Antibody substitutions against a WXG superfamily protein

The target is a WXG superfamily protein from Pseudogracilibacillus auburnensis: MSIRMILPEVNKQTSSVEQMCYSYISSMELIKESINAFIIETGLKGKTYDSAKAYFAKTYIPLADGIILLSEAMIESHRQFL

The starting antibody Fv, numbered sequentially along its heavy (H:) and light (L:) chains: VH: QVQLQESGPGLVKPSETLSLTCTVSGGFDPTFDGSIGWIRQPPGKGLEWIGSIDNSGNTLYNPSLKSRVTISVDTSKNQFSLKMNSMTAADTAVYYCARAITHKLRYLPGRIIIMFGYWGQGTLVTVSS VL: QSALTQPPSVSGAPGQRVAISCTGSSANIGDSIIVHWYQQLPRTAPKLLIYGNSNRFSGVPDRFSGSQSGTSASLVITGLQPEDEADYFCQSWDDSLDAAVFGTGTKVTVL

Every structure and binding outcome here is a computer prediction, not a measurement.

1. What is your verdict on H:G27K/H:F28Y: tighter, looser, or the same binding? About the same, by prediction. H:Gly27 and H:Phe28, in CDR-H1, only graze the target's Ile40 (target residues carry no prefix). The lysine finds no lasting partner and the tyrosine still just grazes Ile40, so the starting design remains the incumbent, our best so far.

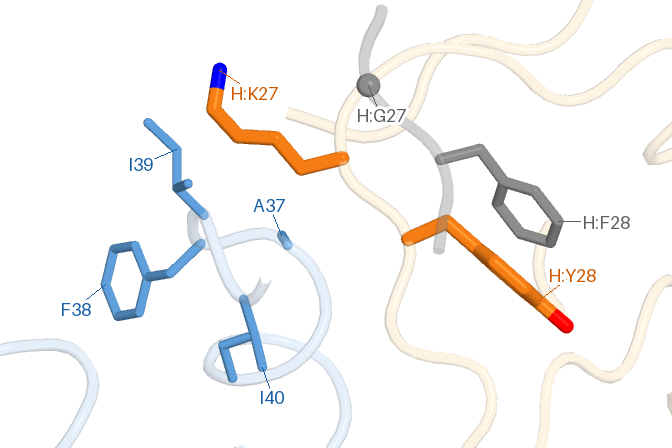
H:G27K/H:F28Y near target Ala37, Phe38, Ile39 and Ile40, with old side chains gray, new ones orange and target residues blue. Throughout, dashed lines are the polar contacts of just the one model drawn; the text goes by what most predictions agree on, which may be fewer bonds.

2. Suppose we can afford only variants that improve binding: does H:Y107H/L:S32L qualify? It doesn't; predicted binding is flat. In CDR-H3, histidine lies against Glu72 and Glu76 as H:Tyr107 does. In CDR-L1, leucine gives up the hydrogen bond from L:Ser32 to Glu18 but spreads across Ser15, Glu18, Gln19 and Tyr22, perhaps an even trade.

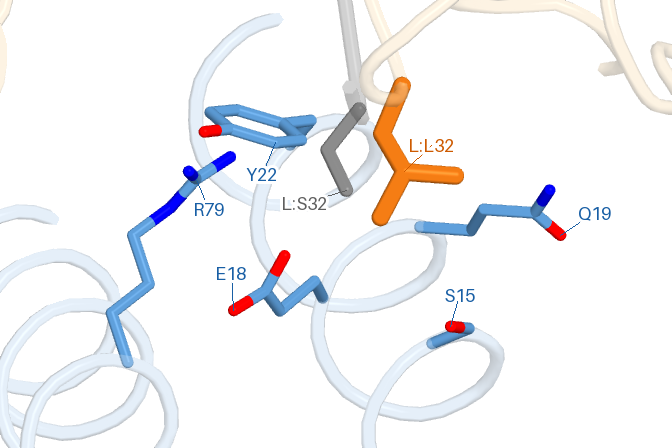
L:S32L with target Ser15, Glu18, Gln19 and Tyr22.

3. Can you tell whether H:F28L/H:Y107K improves or worsens binding? Neither; the prediction looks neutral. H:Leu28 stays at the margin, while H:Lys107 leaves Glu72 and forms a salt bridge with Glu76. A positive charge suits this acidic patch, but losses elsewhere, including the backbone hydrogen bond from H:Arg106 to Glu72, may cancel the benefit.

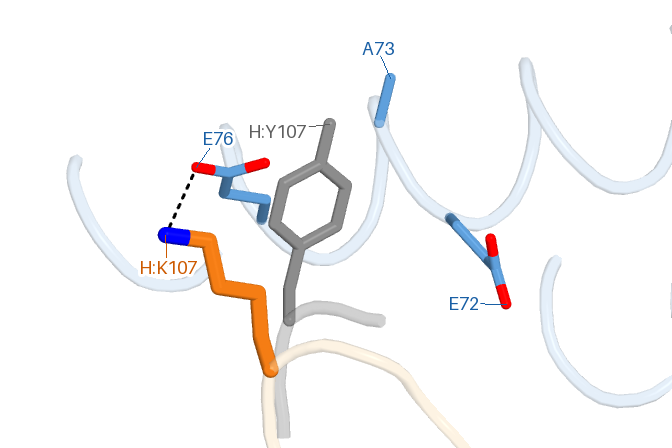
H:Y107K with target Glu72, Ala73 and Glu76.

4. Tighter, looser, or the same for H:F32Y/H:G34P/L:I34L? Much the same, as modelled. H:Phe32 rests on Asn36 and Ile39, whereas tyrosine rests on Lys32, Glu33 and Asn36. H:Pro34 brushes Glu33 as the glycine does, and L:Leu34 keeps the isoleucine's contact with Tyr22. Contacts shift without evident gain, and the incumbent stays.

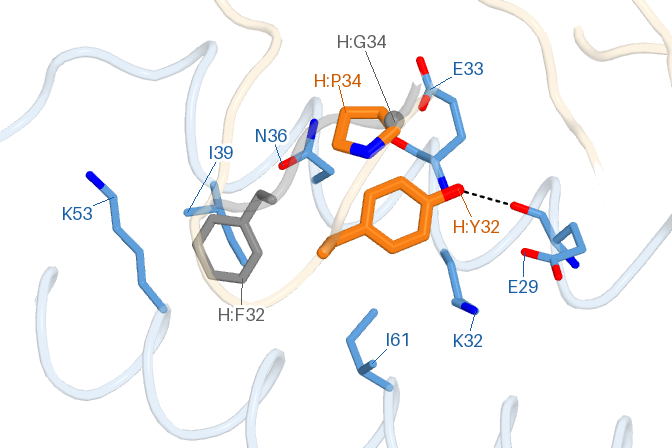
H:F32Y/H:G34P with target Lys32, Glu33, Asn36 and Ile39.

5. If only improvements earn a place, does H:D33Q/L:N53F qualify? It does; predicted binding goes up, and this becomes the incumbent. In CDR-L2, L:Asn53 has no stable partner, but phenylalanine settles against Gln19 and Tyr22. H:Gln33 loses the aspartate's faint touch on Asn36. Covering Tyr22 with another ring plausibly helps, though we cannot separate the effects of the two substitutions.

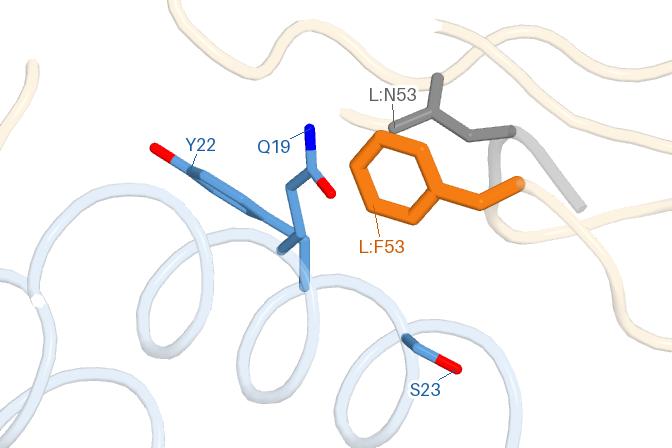
L:N53F with target Gln19, Tyr22 and Ser23.

6. Does H:Y107L/L:I34P improve or worsen binding? It improves predicted binding, and both substitutions carry forward. H:Leu107 keeps the tyrosine's contact with Glu76 but releases Glu72, while L:Pro34 sits on Tyr22 like the isoleucine before it. Those contacts hardly explain the gain. The effect may be indirect, since H:Arg111 and H:Ile113 now also lean on Tyr22, and L:Phe53 reaches Ser23.

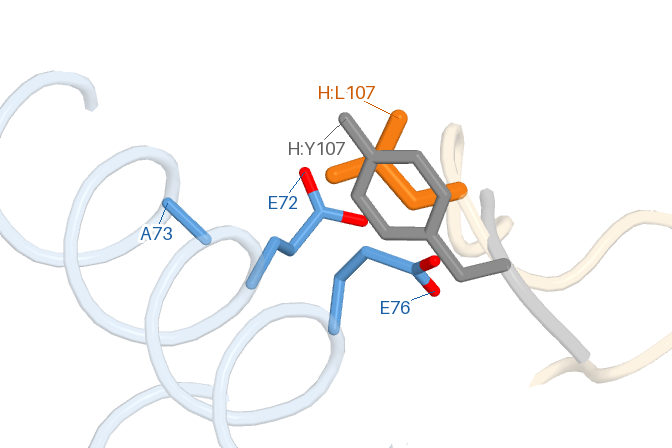
H:Y107L with target Glu72, Ala73 and Glu76.

7. Your verdict on H:G34S/H:L108Y/H:M115Y: tighter, looser, or the same? Tighter, by computation, making this the incumbent. H:Leu108 simply lies against Arg79; tyrosine adds a hydrogen bond to it and reaches Ile75. H:Tyr115 keeps the methionine's contact with Ser26 and hydrogen-bonds to that residue's backbone. H:Ser34 only skims Glu33 and Asn36, where glycine has no lasting contact, but nearby H:Thr31 gains a hydrogen bond to Lys53. Tyrosine's pairing of ring and hydroxyl may suit these partly polar sites, although no single substitution can claim the credit.

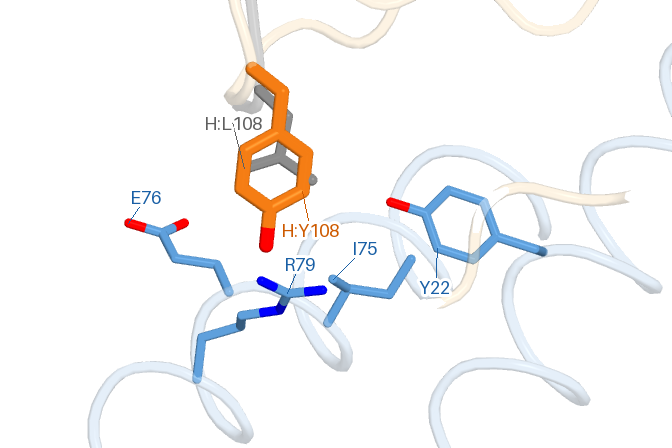
H:L108Y with target Tyr22, Ile75, Glu76 and Arg79.

8. Would a budget reserved for improvements cover H:G27V/H:D29G/L:S32G? No; predicted binding goes down. In the incumbent, H:Asp29 makes a salt bridge with Lys53, a hydrogen bond to Tyr49 and a backbone hydrogen bond to Asn36. Glycine keeps none of these, and H:Thr31 also lets go of Lys53. L:Gly32 retains little of the serine's contact with Tyr22. H:Val27 sits more fully on Ile40, apparently too little to compensate.

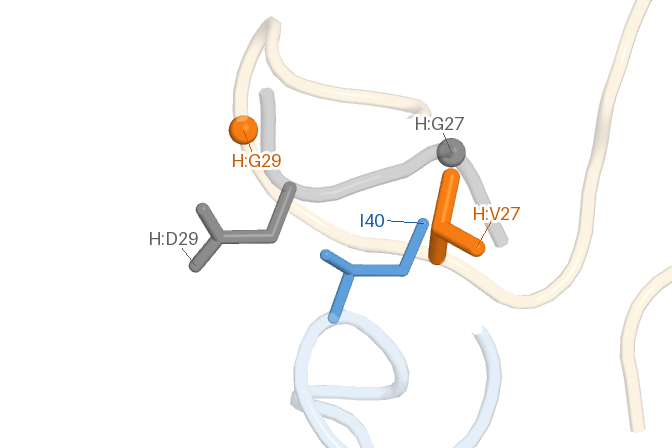
H:D29G/H:G27V near target Ile40, with the old binder laid onto the new pose.

9. Can you say whether H:H103F/H:R106M/L:Y51P helps or harms binding? It greatly harms predicted binding. The variant cannot be placed reliably on the target, so we can reason only from the old contacts. H:His103 hydrogen-bonds to Glu29 and Glu72, H:Arg106 forms a salt bridge with Glu72, and framework residue L:Tyr51 covers Ser26, Ser27 and Leu30. Taking polar partners from the glutamates could be costly, as could swapping a broad ring for a backbone-constraining proline.

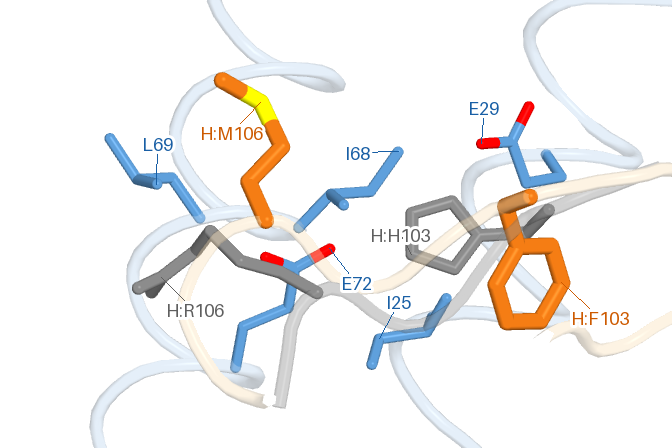
H:H103F/H:R106M with target Ile25, Glu29, Ile68, Leu69 and Glu72.

10. Is binding tighter, looser, or unchanged with H:Q33G/H:L105T/H:Y108P? Looser, the prediction says. Glycine loses the hydrogen bonds that H:Gln33 makes in the current incumbent to Glu33 and Asn36. H:Thr105 keeps the leucine's contact with Tyr22 but not Glu72, and H:Pro108 surrenders the tyrosine's hold on Ile75 and Arg79. Each replacement is smaller, so lost reach is a likely shared cause.

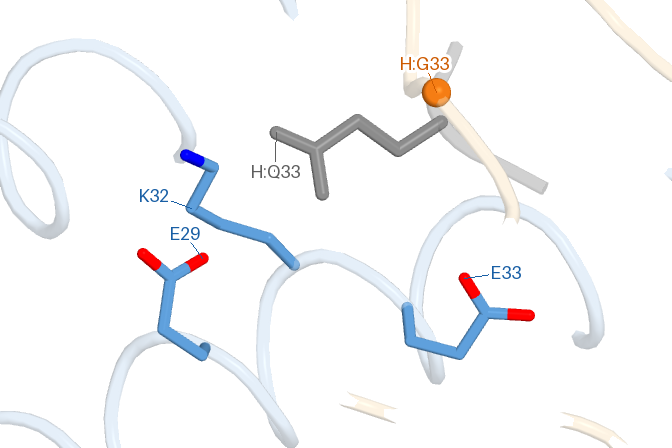
H:Q33G with target Glu29, Lys32 and Glu33.

11. We can fund only stronger binding: does H:D29V/H:S35T/H:L105H qualify? It doesn't; computed binding falls sharply. Valine loses the links from H:Asp29 to Asn36, Tyr49 and Lys53. Threonine, despite keeping a hydroxyl, loses the hydrogen bonds from H:Ser35 to Glu33. H:His105 still meets Tyr22 and Glu72 as leucine does, so suspicion falls mainly on CDR-H1.

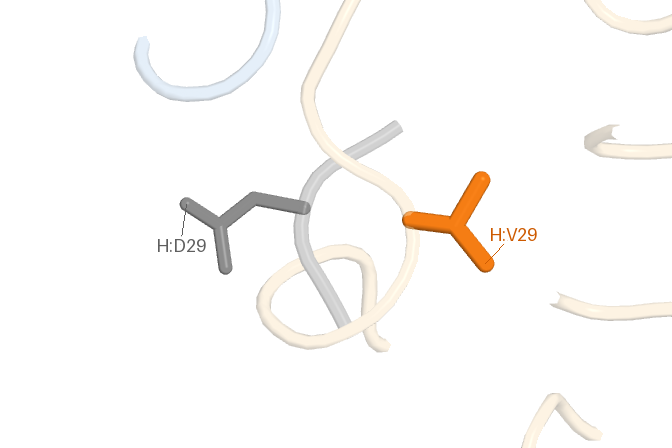
H:D29V, with the old binder laid onto the new pose and no target residue drawn.

12. Does H:R106W/H:Y108Q/L:G52Q strengthen or weaken binding? It is predicted to weaken it severely. H:Trp106 spreads over Asp65, Ile68, Leu69 and Glu72 but forfeits the arginine's salt bridge, and H:Gln108 only brushes the tyrosine's partners, Ile75 and Arg79. L:Gln52 replaces glancing contacts with hydrogen bonds to Ser26 and the Tyr22 backbone, while H:Asp29 loses its bonds to Asn36 and Tyr49. The new contacts seem a poor exchange for the old.

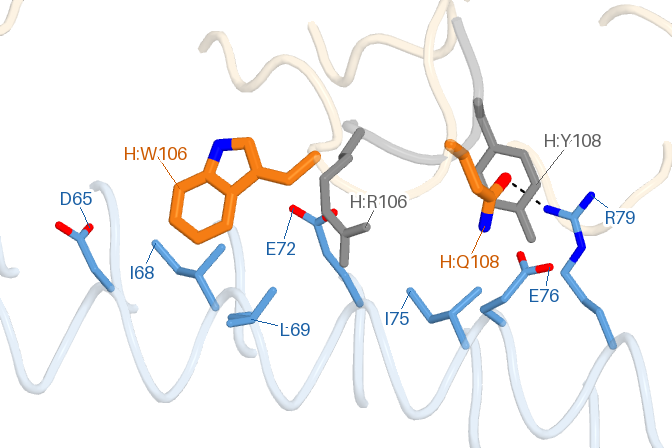
H:R106W/H:Y108Q with target Asp65, Ile68, Leu69, Glu72, Ile75 and Arg79.

13. How would you call H:G27Y/H:D29M/H:I113Y: tighter, looser, or the same? Far looser in the prediction, with no trustworthy bound arrangement to inspect. Methionine cannot reproduce the salt bridge from H:Asp29 to Lys53. Tyrosines might also crowd the places where H:Gly27 approaches Ile40 and H:Ile113 fits against Tyr22 and Ile25, but that is conjecture.

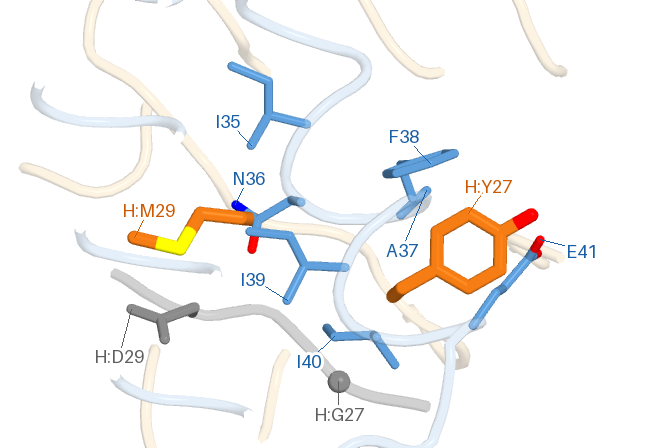
H:D29M/H:G27Y near target Ile35 through Glu41, with the variant laid onto the earlier design's pose.

14. If we pay only for gains, does H:H103R/H:Y108L/L:F53N make the cut? No; expected binding is about level, and the incumbent stays. H:Arg103 turns the histidine's hydrogen bonds with Glu29 and Glu72 into salt bridges, though it nears the like-charged Lys32. The other substitutions restore starting residues: H:Leu108 rests on Ile75 and Glu76 without bonding to Arg79, and L:Asn53 leaves Tyr22. Arginine may offset those losses, or the two rings may matter less than their contacts suggest.

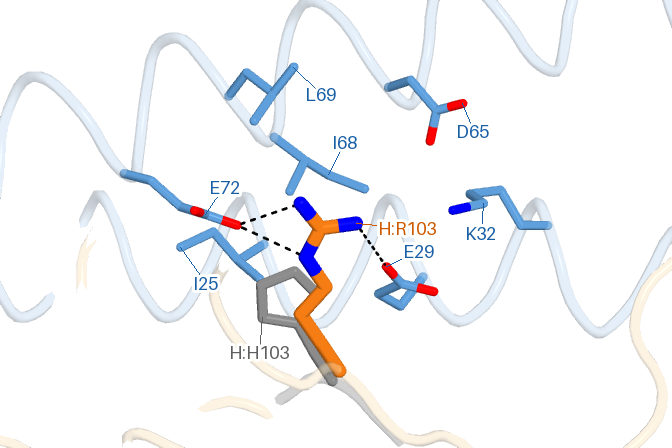
H:H103R with target Ile25, Glu29, Lys32, Ile68 and Glu72.

15. Can you tell whether H:D29W/H:S34A/L:P34Y improves or worsens binding? It worsens modelled binding by a wide margin. Tryptophan lies on Ile40 in place of the aspartate's polar network, and H:Thr31 again loses Lys53. H:Ala34 skims Glu33 and Asn36 as serine does, while L:Tyr34 adds Gln19 to the proline's contact with Tyr22. Losing H:Asp29 is the likeliest explanation.

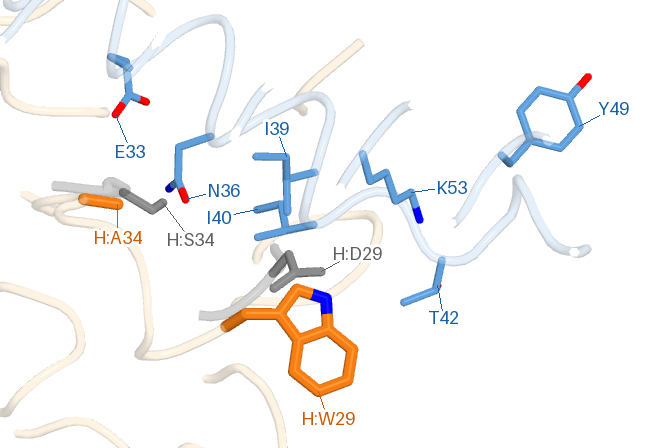
H:D29W/H:S34A with target Glu33, Asn36, Ile40, Tyr49 and Lys53.

The best design overall is variant 7, predicted to bind far better than the start, with a confidently modelled interface. It carries H:D33Q/H:G34S/H:Y107L/H:L108Y/H:M115Y/L:I34P/L:N53F: VH: QVQLQESGPGLVKPSETLSLTCTVSGGFDPTFQSSIGWIRQPPGKGLEWIGSIDNSGNTLYNPSLKSRVTISVDTSKNQFSLKMNSMTAADTAVYYCARAITHKLRLYPGRIIIYFGYWGQGTLVTVSS VL: QSALTQPPSVSGAPGQRVAISCTGSSANIGDSIPVHWYQQLPRTAPKLLIYGFSNRFSGVPDRFSGSQSGTSASLVITGLQPEDEADYFCQSWDDSLDAAVFGTGTKVTVL

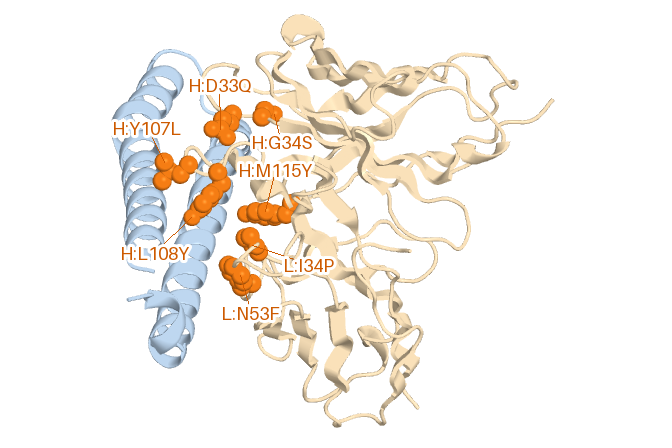
The whole final complex, with the target pale blue, the binder pale orange and side chains that differ from the start as orange spheres.

What, then, does this target want? In CDR-H1, the predictions favor the short, acidic H:Asp29 facing Lys53 and Tyr49, hydrogen bonds from H:Gln33 and H:Ser35 to Glu33, and the ring of H:Phe32 among Ile35, Ile39, Phe56 and Ile61. In CDR-H3, they favor hydrogen-bond donors or positive charges toward Glu29 and Glu72: histidine or arginine at H:103, and arginine at H:106. Tyrosine or leucine serves at H:108 beside Ile75, and tyrosine suits H:115 at Ser26, while H:107 tolerates varied chemistry. Around Tyr22, the favored design offers nonpolar surfaces from H:Leu105, H:Ile113, L:Pro34 and L:Phe53, with L:Tyr51 further along the helix.

The predictions argue most consistently against replacing H:Asp29, since every variant that does so fares worse. They also discourage nonpolar residues at H:103 and H:106, proline or glutamine at H:108, and proline at L:51. Each of these substitutions comes in company with others, so its individual cost remains an inference.